Biochemist: The target is a GxxExxY protein from Hyphomicrobiales, possibly one domain of it: MSEVQDIIRLLQSRRFSLTNEKKLQAEIEVELTAFGIEHEREYRLGAGSIIDFLVKDSIGAEIKLKGSKLNIFRQVERYTGFDEIKRLILVTNVPMGMPPLVNGKPVYVVNLAKAWL

The starting minibinder has 93 residues: HVPSPGEAKAAQRELFLKFDALYDDMKGVNAILRASPALKRKHADRFRELLGKYEYGQANGKENIPEQLAAIRREFDVHQAAVLADNAELQRQ

Backbone model:
Amino acid sequence: MSEVQDIIRLLQSRRFSLTNEKKLQAEIEVELTAFGIEHEREYRLGAGSIIDFLVKDSIGAEIKLKGSKLNIFRQVERYTGFDEIKRLILVTNVPMGMPPLVNGKPVYVVNLAKAWL
Amino acid sequence: HVPSPGEAKAAQRELFLKFDALYDDMKGVNAILRASPALKRKHADRFRELLGKYEYGQANGKENIPEQLAAIRREFDVHQAAVLADNAELQRQ
Repeated sequence: MSEVQDIIRLLQSRRFSLTNEKKLQAEIEVELTAFGIEHEREYRLGAGSIIDFLVKDSIGAEIKLKGSKLNIFRQVERYTGFDEIKRLILVTNVPMGMPPLVNGKPVYVVNLAKAWL
Repeated sequence: HVPSPGEAKAAQRELFLKFDALYDDMKGVNAILRASPALKRKHADRFRELLGKYEYGQANGKENIPEQLAAIRREFDVHQAAVLADNAELQRQ
């Protein structure tokens, strides 16, 4: 739990470019490396599935800056189906809801464009 | 009964649609509170509580979040109707 919260706080502490997914992935990788957070990029989960980050061997992170809510949810469903993924962080600018558990795995939505009150 | 994989997937999608619809409701109320300082002063703390309960998955079970959001919307509608009535009266004068 605290590991995920540290990652979320890091993601929320910076202004990232939201115009290009590859640029955002690169910016996030720079921050993870700078803070000494163990991670792997474009991690192969099997069956042709590749996730943007596997953090500390158990926390998946996927960036989505466009696409329909349903298509994004289907990707979350796919990734949470892999045993390697114990928890999932969705980093997005798409304003969407998410159940707190998908396939029994905690899912955290970090919306880089959202501000509540 | 242990649901089949197809039944489990359908139930999960229905749960997603429910949480996404509730998210849209919260967005609507957030916009109302941003637009009305009086309602914001009155409801902001409760609204933040509801956001927290949503994030911890307590929607539908232990807290009627949709009903509480609807109550805020009804209060806003009453306020707007009063403003419109006041403006119509001023124009008759």

Where do they meet?

Structural biologist: The binder's first helix runs from the target helix carrying Lys69, Phe73 and Glu77, across the Pro95 to Asn103 loop, to Trp116 and Leu117, which its second helix also touches. All structures and binding outcomes here are computed, not measured.

Biochemist: What does changing binder phenylalanine 16 to proline do?

Structural biologist: Predicted binding is greatly reduced. Phe16 rests against the target's Lys69, Phe73, Met96 and Pro99, whereas the mutant has no reliable pose. Proline probably both empties that patch and distorts the helix.

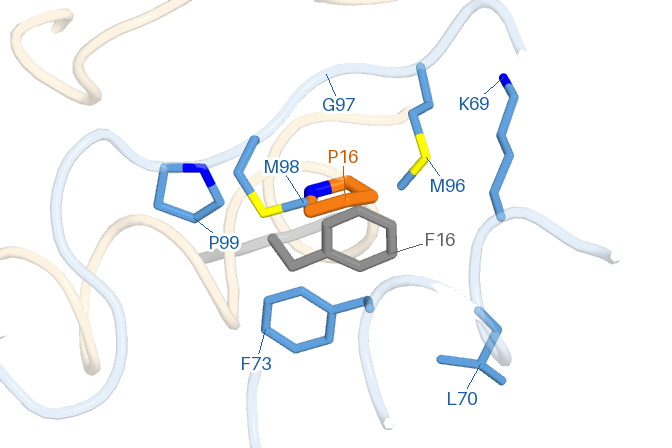
Phenylalanine 16 to proline, overlaid on the earlier pose near target Phe73 and Pro99 (old side chain gray, new orange, target blue). Throughout, dashed lines are the polar contacts of just the one model drawn; a bond that most other predictions lack is treated as absent in the text.

Biochemist: And glutamine 12 to glutamate?

Structural biologist: It underperforms in silico. Gln12 hydrogen-bonds to the target's Glu77 and Asn103 and touches Val102; glutamate keeps only a bond to the Asn103 backbone. It lacks the amide's donor group and likely repels Glu77.

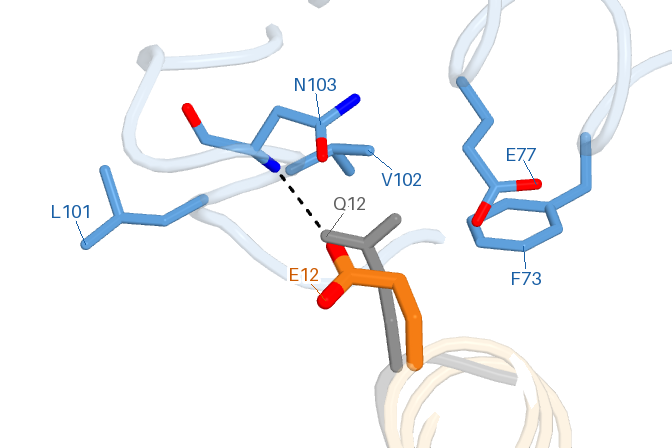
Glutamine 12 to glutamate, with target Glu77, Val102 and Asn103.

Biochemist: Lysine 27 to glutamate?

Structural biologist: This is predicted to strengthen binding greatly, and becomes the best design so far. Lys27 lies against the target's Pro95 and Trp116; glutamate keeps Trp116 and forms a salt bridge with Lys114. Removing a positive charge near that lysine may be what helps. Binder Ile65 also gains contact with target Pro100 and Leu101.

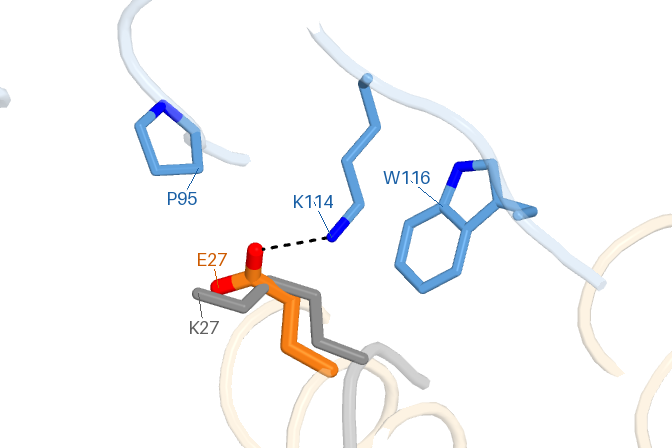
Lysine 27 to glutamate, with target Pro95, Lys114 and Trp116.

Biochemist: Building on that, glutamate 55 to isoleucine?

Structural biologist: Expect a much weaker binder. Glu55, on the second helix, grazes target Trp116, and isoleucine grazes Tyr108, which explains little. Farther off, binder Arg13 loses target Phe73 and Glu77, suggesting a shifted pose.

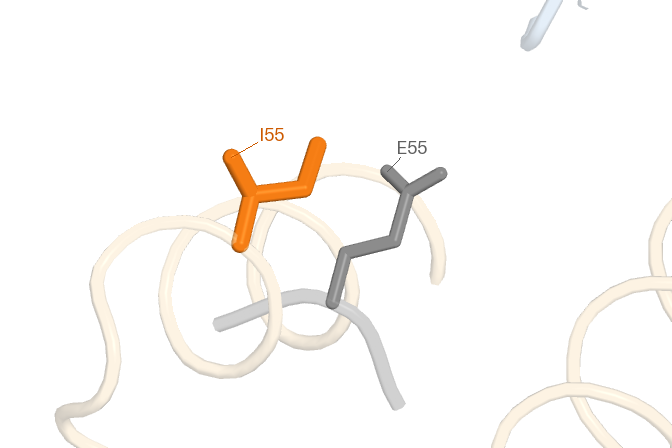
Glutamate 55 to isoleucine, with the earlier binder overlaid on the new pose.

Biochemist: Proline 3 to leucine, with aspartate 24 to serine?

Structural biologist: The pair is predicted to be strongly deleterious. Loop position 3 makes no lasting target contact either way. Ser24 gives up the salt bridge to target Lys69, and binder Ile65 leaves Pro100 and Leu101. Neither substitution can be blamed individually.

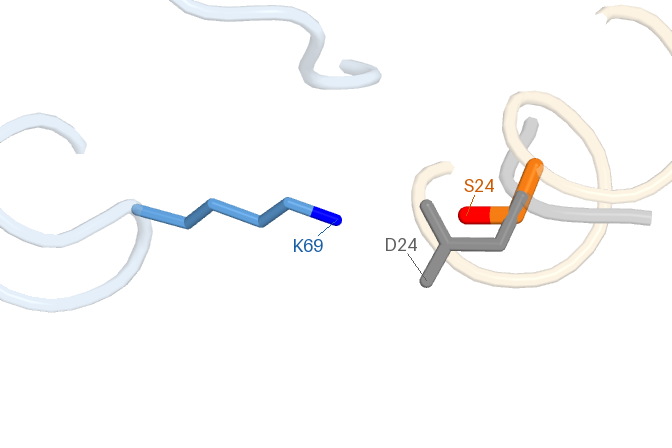
Aspartate 24 to serine, with target Lys69.

Biochemist: Aspartate 20 to glutamate, plus tyrosine 23 to arginine?

Structural biologist: This mutant underperforms by a wide margin in silico. Yet Glu20 keeps the bonds to target Lys69 and the Gly97 backbone, while Arg23 retains tyrosine's neighbours, Pro95 to Gly97 and Trp116, and adds a backbone hydrogen bond to Met96. The contacts don't explain it; a longer acid or a charge on that largely nonpolar patch might.

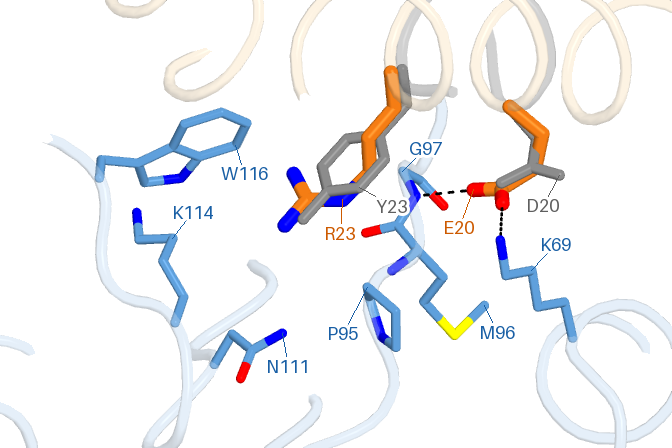
Aspartate 20 to glutamate and tyrosine 23 to arginine, with target Lys69, Met96, Gly97 and Trp116.

Biochemist: Aspartate 24 to serine, now with glutamate 27 to methionine?

Structural biologist: Predicted binding is essentially unchanged. Ser24 hydrogen-bonds to target Lys69, and Met27 lies against Pro95 and Trp116. Both positions lose their salt bridges, so neither bridge looks essential.

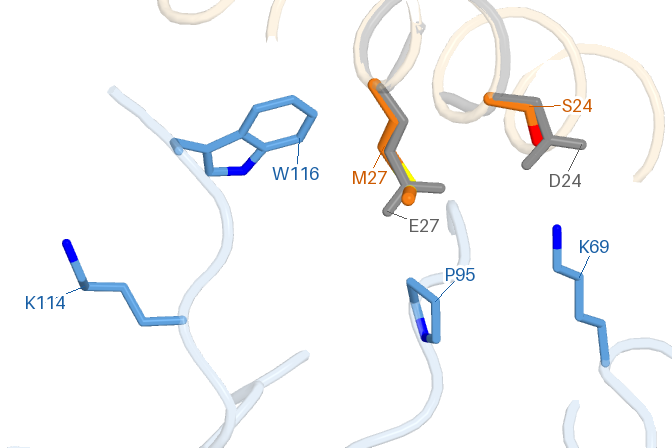
Aspartate 24 to serine and glutamate 27 to methionine, with target Lys69, Lys114 and Trp116.

Biochemist: What about arginine 13 to glutamate?

Structural biologist: That is predicted to weaken binding sharply. In the best design so far, Arg13 touches target Phe73 and pairs with Glu77, despite nearby Arg74. Glutamate pairs with Arg74 instead but sits near Glu77, and binder Ile65 loses its loop contacts. Complementing Glu77 seems to matter more.

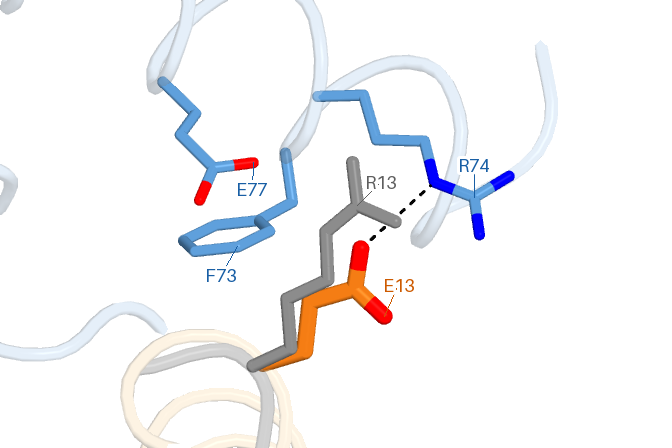
Arginine 13 to glutamate, with target Phe73, Arg74 and Glu77.

Biochemist: Glycine 57 to leucine, together with glutamine 80 to methionine?

Structural biologist: The mutant outperforms in silico by a large margin, so both substitutions carry forward. Neither original residue has a lasting target contact; Leu57 only brushes Pro100, and Met80, on the third helix, stays away. Binder Gln58 gains a hydrogen bond to the target's Val107 backbone. Replacing glycine may steady the second helix, but the credit can't be divided.

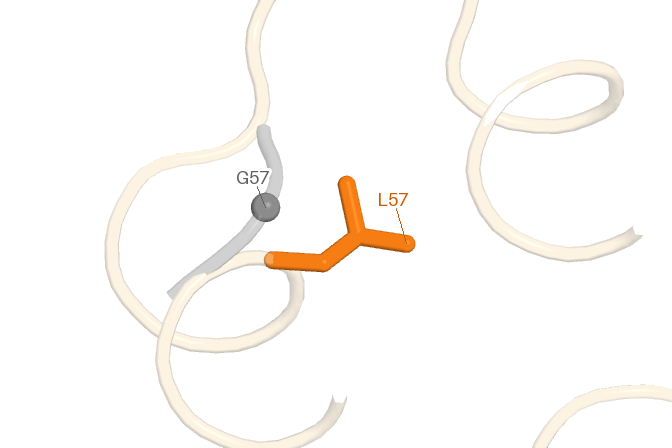
Glycine 57 to leucine in the binder.

Biochemist: From there, glutamine 58 to valine?

Structural biologist: It is predicted to be neutral. Valine loses that Val107 bond and just skims target Met98 and Pro100, so the bond appears dispensable.

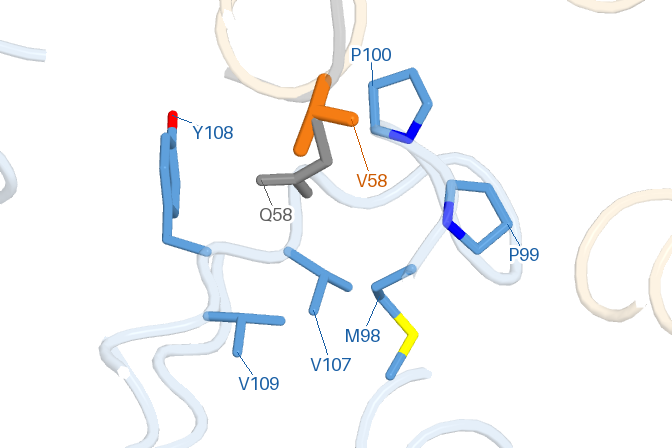
Glutamine 58 to valine, with target Met98, Pro100 and Val107.

Biochemist: Tyrosine 23 to valine?

Structural biologist: Predicted binding holds level. Valine loses target Pro95 but keeps Met96, Gly97 and Trp116, while binder Tyr54 and Gln58 gain bonds to the Met98 backbone. A small nonpolar group apparently suffices.

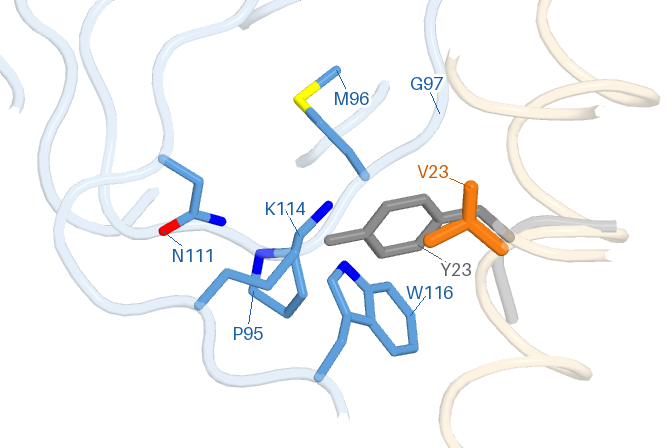
Tyrosine 23 to valine, with target Pro95, Met96, Gly97 and Trp116.

Biochemist: Glutamate 27 to alanine, with arginine 48 to serine?

Structural biologist: Expect neither a stronger nor a weaker binder. Ala27 keeps target Trp116 without the Lys114 bridge. Ser48 loses arginine's packing and backbone bond with target Leu117, though binder Asn30 now touches that leucine, perhaps compensating.

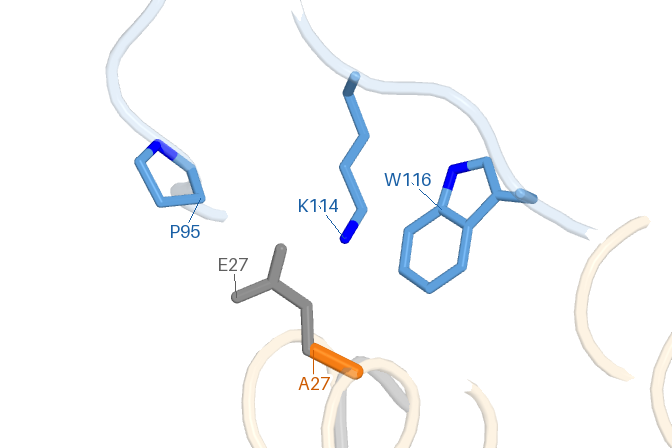
Glutamate 27 to alanine, with target Lys114 and Trp116.

Biochemist: Phenylalanine 19 to asparagine, and leucine 57 to phenylalanine?

Structural biologist: Together they are predicted to be neutral. Phe19 covers target Met98, Pro99 and Pro100; asparagine keeps only Met98, adding a bond to its backbone. Phe57 settles against Pro100, possibly replacing some lost coverage.

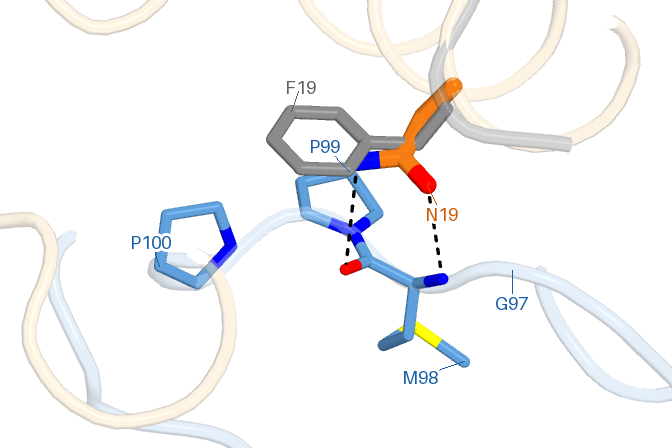
Phenylalanine 19 to asparagine, with target Met98, Pro99 and Pro100.

Biochemist: Glutamate 27 to glutamine, with glutamate 55 to aspartate?

Structural biologist: Predicted binding barely moves. Gln27 keeps target Trp116 without the salt bridge, again suggesting that losing lysine mattered more than gaining an acid. Asp55 has no lasting target contact but, unlike isoleucine, preserves the charge.

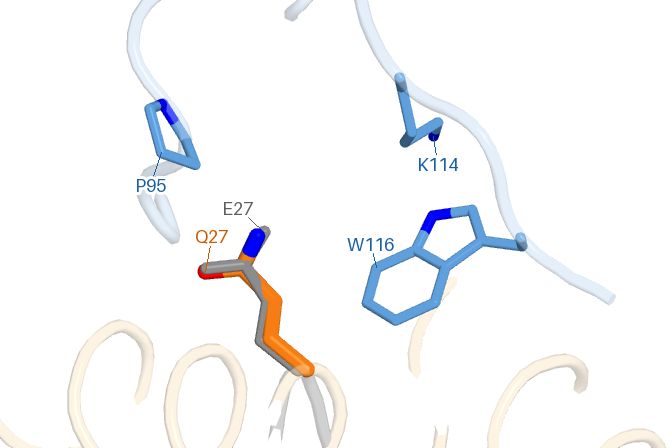
Glutamate 27 to glutamine, with target Lys114 and Trp116.

Biochemist: Phenylalanine 19 to tryptophan, plus arginine 48 to leucine?

Structural biologist: The mutant performs about equally in silico. Trp19 covers the same target residues, Met98 to Pro100, and Leu48 touches Leu117 without arginine's hydrogen bond. The larger ring finds no new partners.

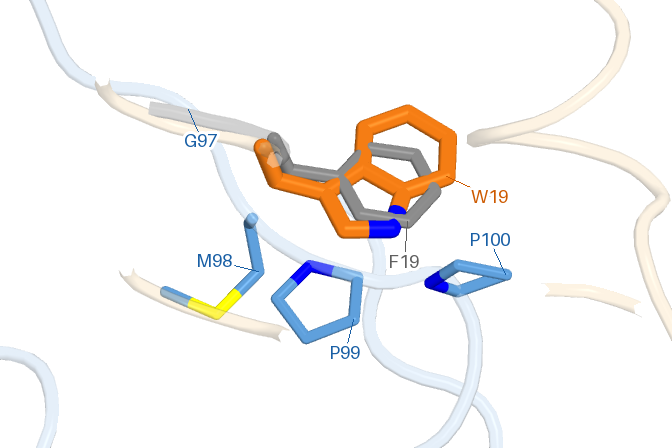
Phenylalanine 19 to tryptophan, with target Met98, Pro99 and Pro100.

Biochemist: Alanine 59 to valine?

Structural biologist: Predicted binding is about the same. Alanine grazes target Tyr108, and valine only adds a glancing contact with target Gln5, probably too peripheral to matter.

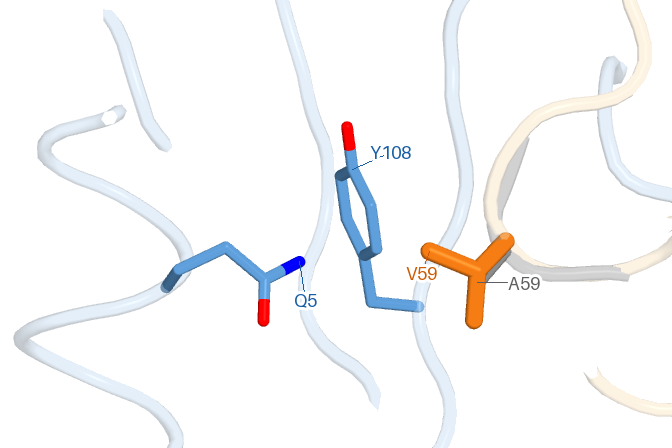
Alanine 59 to valine, with target Gln5 and Tyr108.

Biochemist: Which design is best overall?

Structural biologist: The one combining lysine 27 to glutamate, glycine 57 to leucine and glutamine 80 to methionine. It has a confidently modelled interface and is expected to be a much stronger binder than the start: HVPSPGEAKAAQRELFLKFDALYDDMEGVNAILRASPALKRKHADRFRELLGKYEYLQANGKENIPEQLAAIRREFDVHMAAVLADNAELQRQ

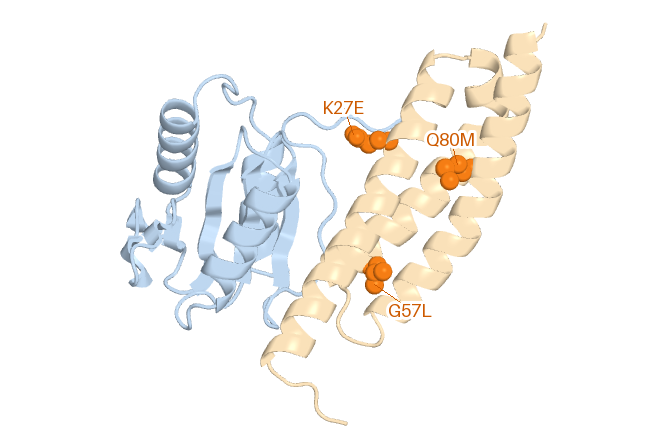
The final complex, with the target pale blue, the binder pale orange and substituted side chains as orange spheres.

Biochemist: So what does this target want?

Structural biologist: The predictions favor an intact first helix with Phe16 against the target's Phe73 and Pro99, and Gln12 and Arg13 complementing its Glu77. They favor keeping Asp20 by target Lys69, a nonpolar residue at binder position 23, and cover for the target's Met98 to Pro100, usually from an aromatic at 19. Binder Met26, Phe47 and Leu51 supply hydrophobic contacts around target Trp116 and Leu117, though they are untested.

Binder position 27 accepts acidic or neutral side chains, and 48, 58 and 59 look tolerant. Keep Leu57 and Met80 together, and an acid at 55. Avoid proline at 16, glutamate at 12 or 13, lysine at 27, isoleucine at 55, and the pairings of Glu20 with Arg23 and Leu3 with Ser24.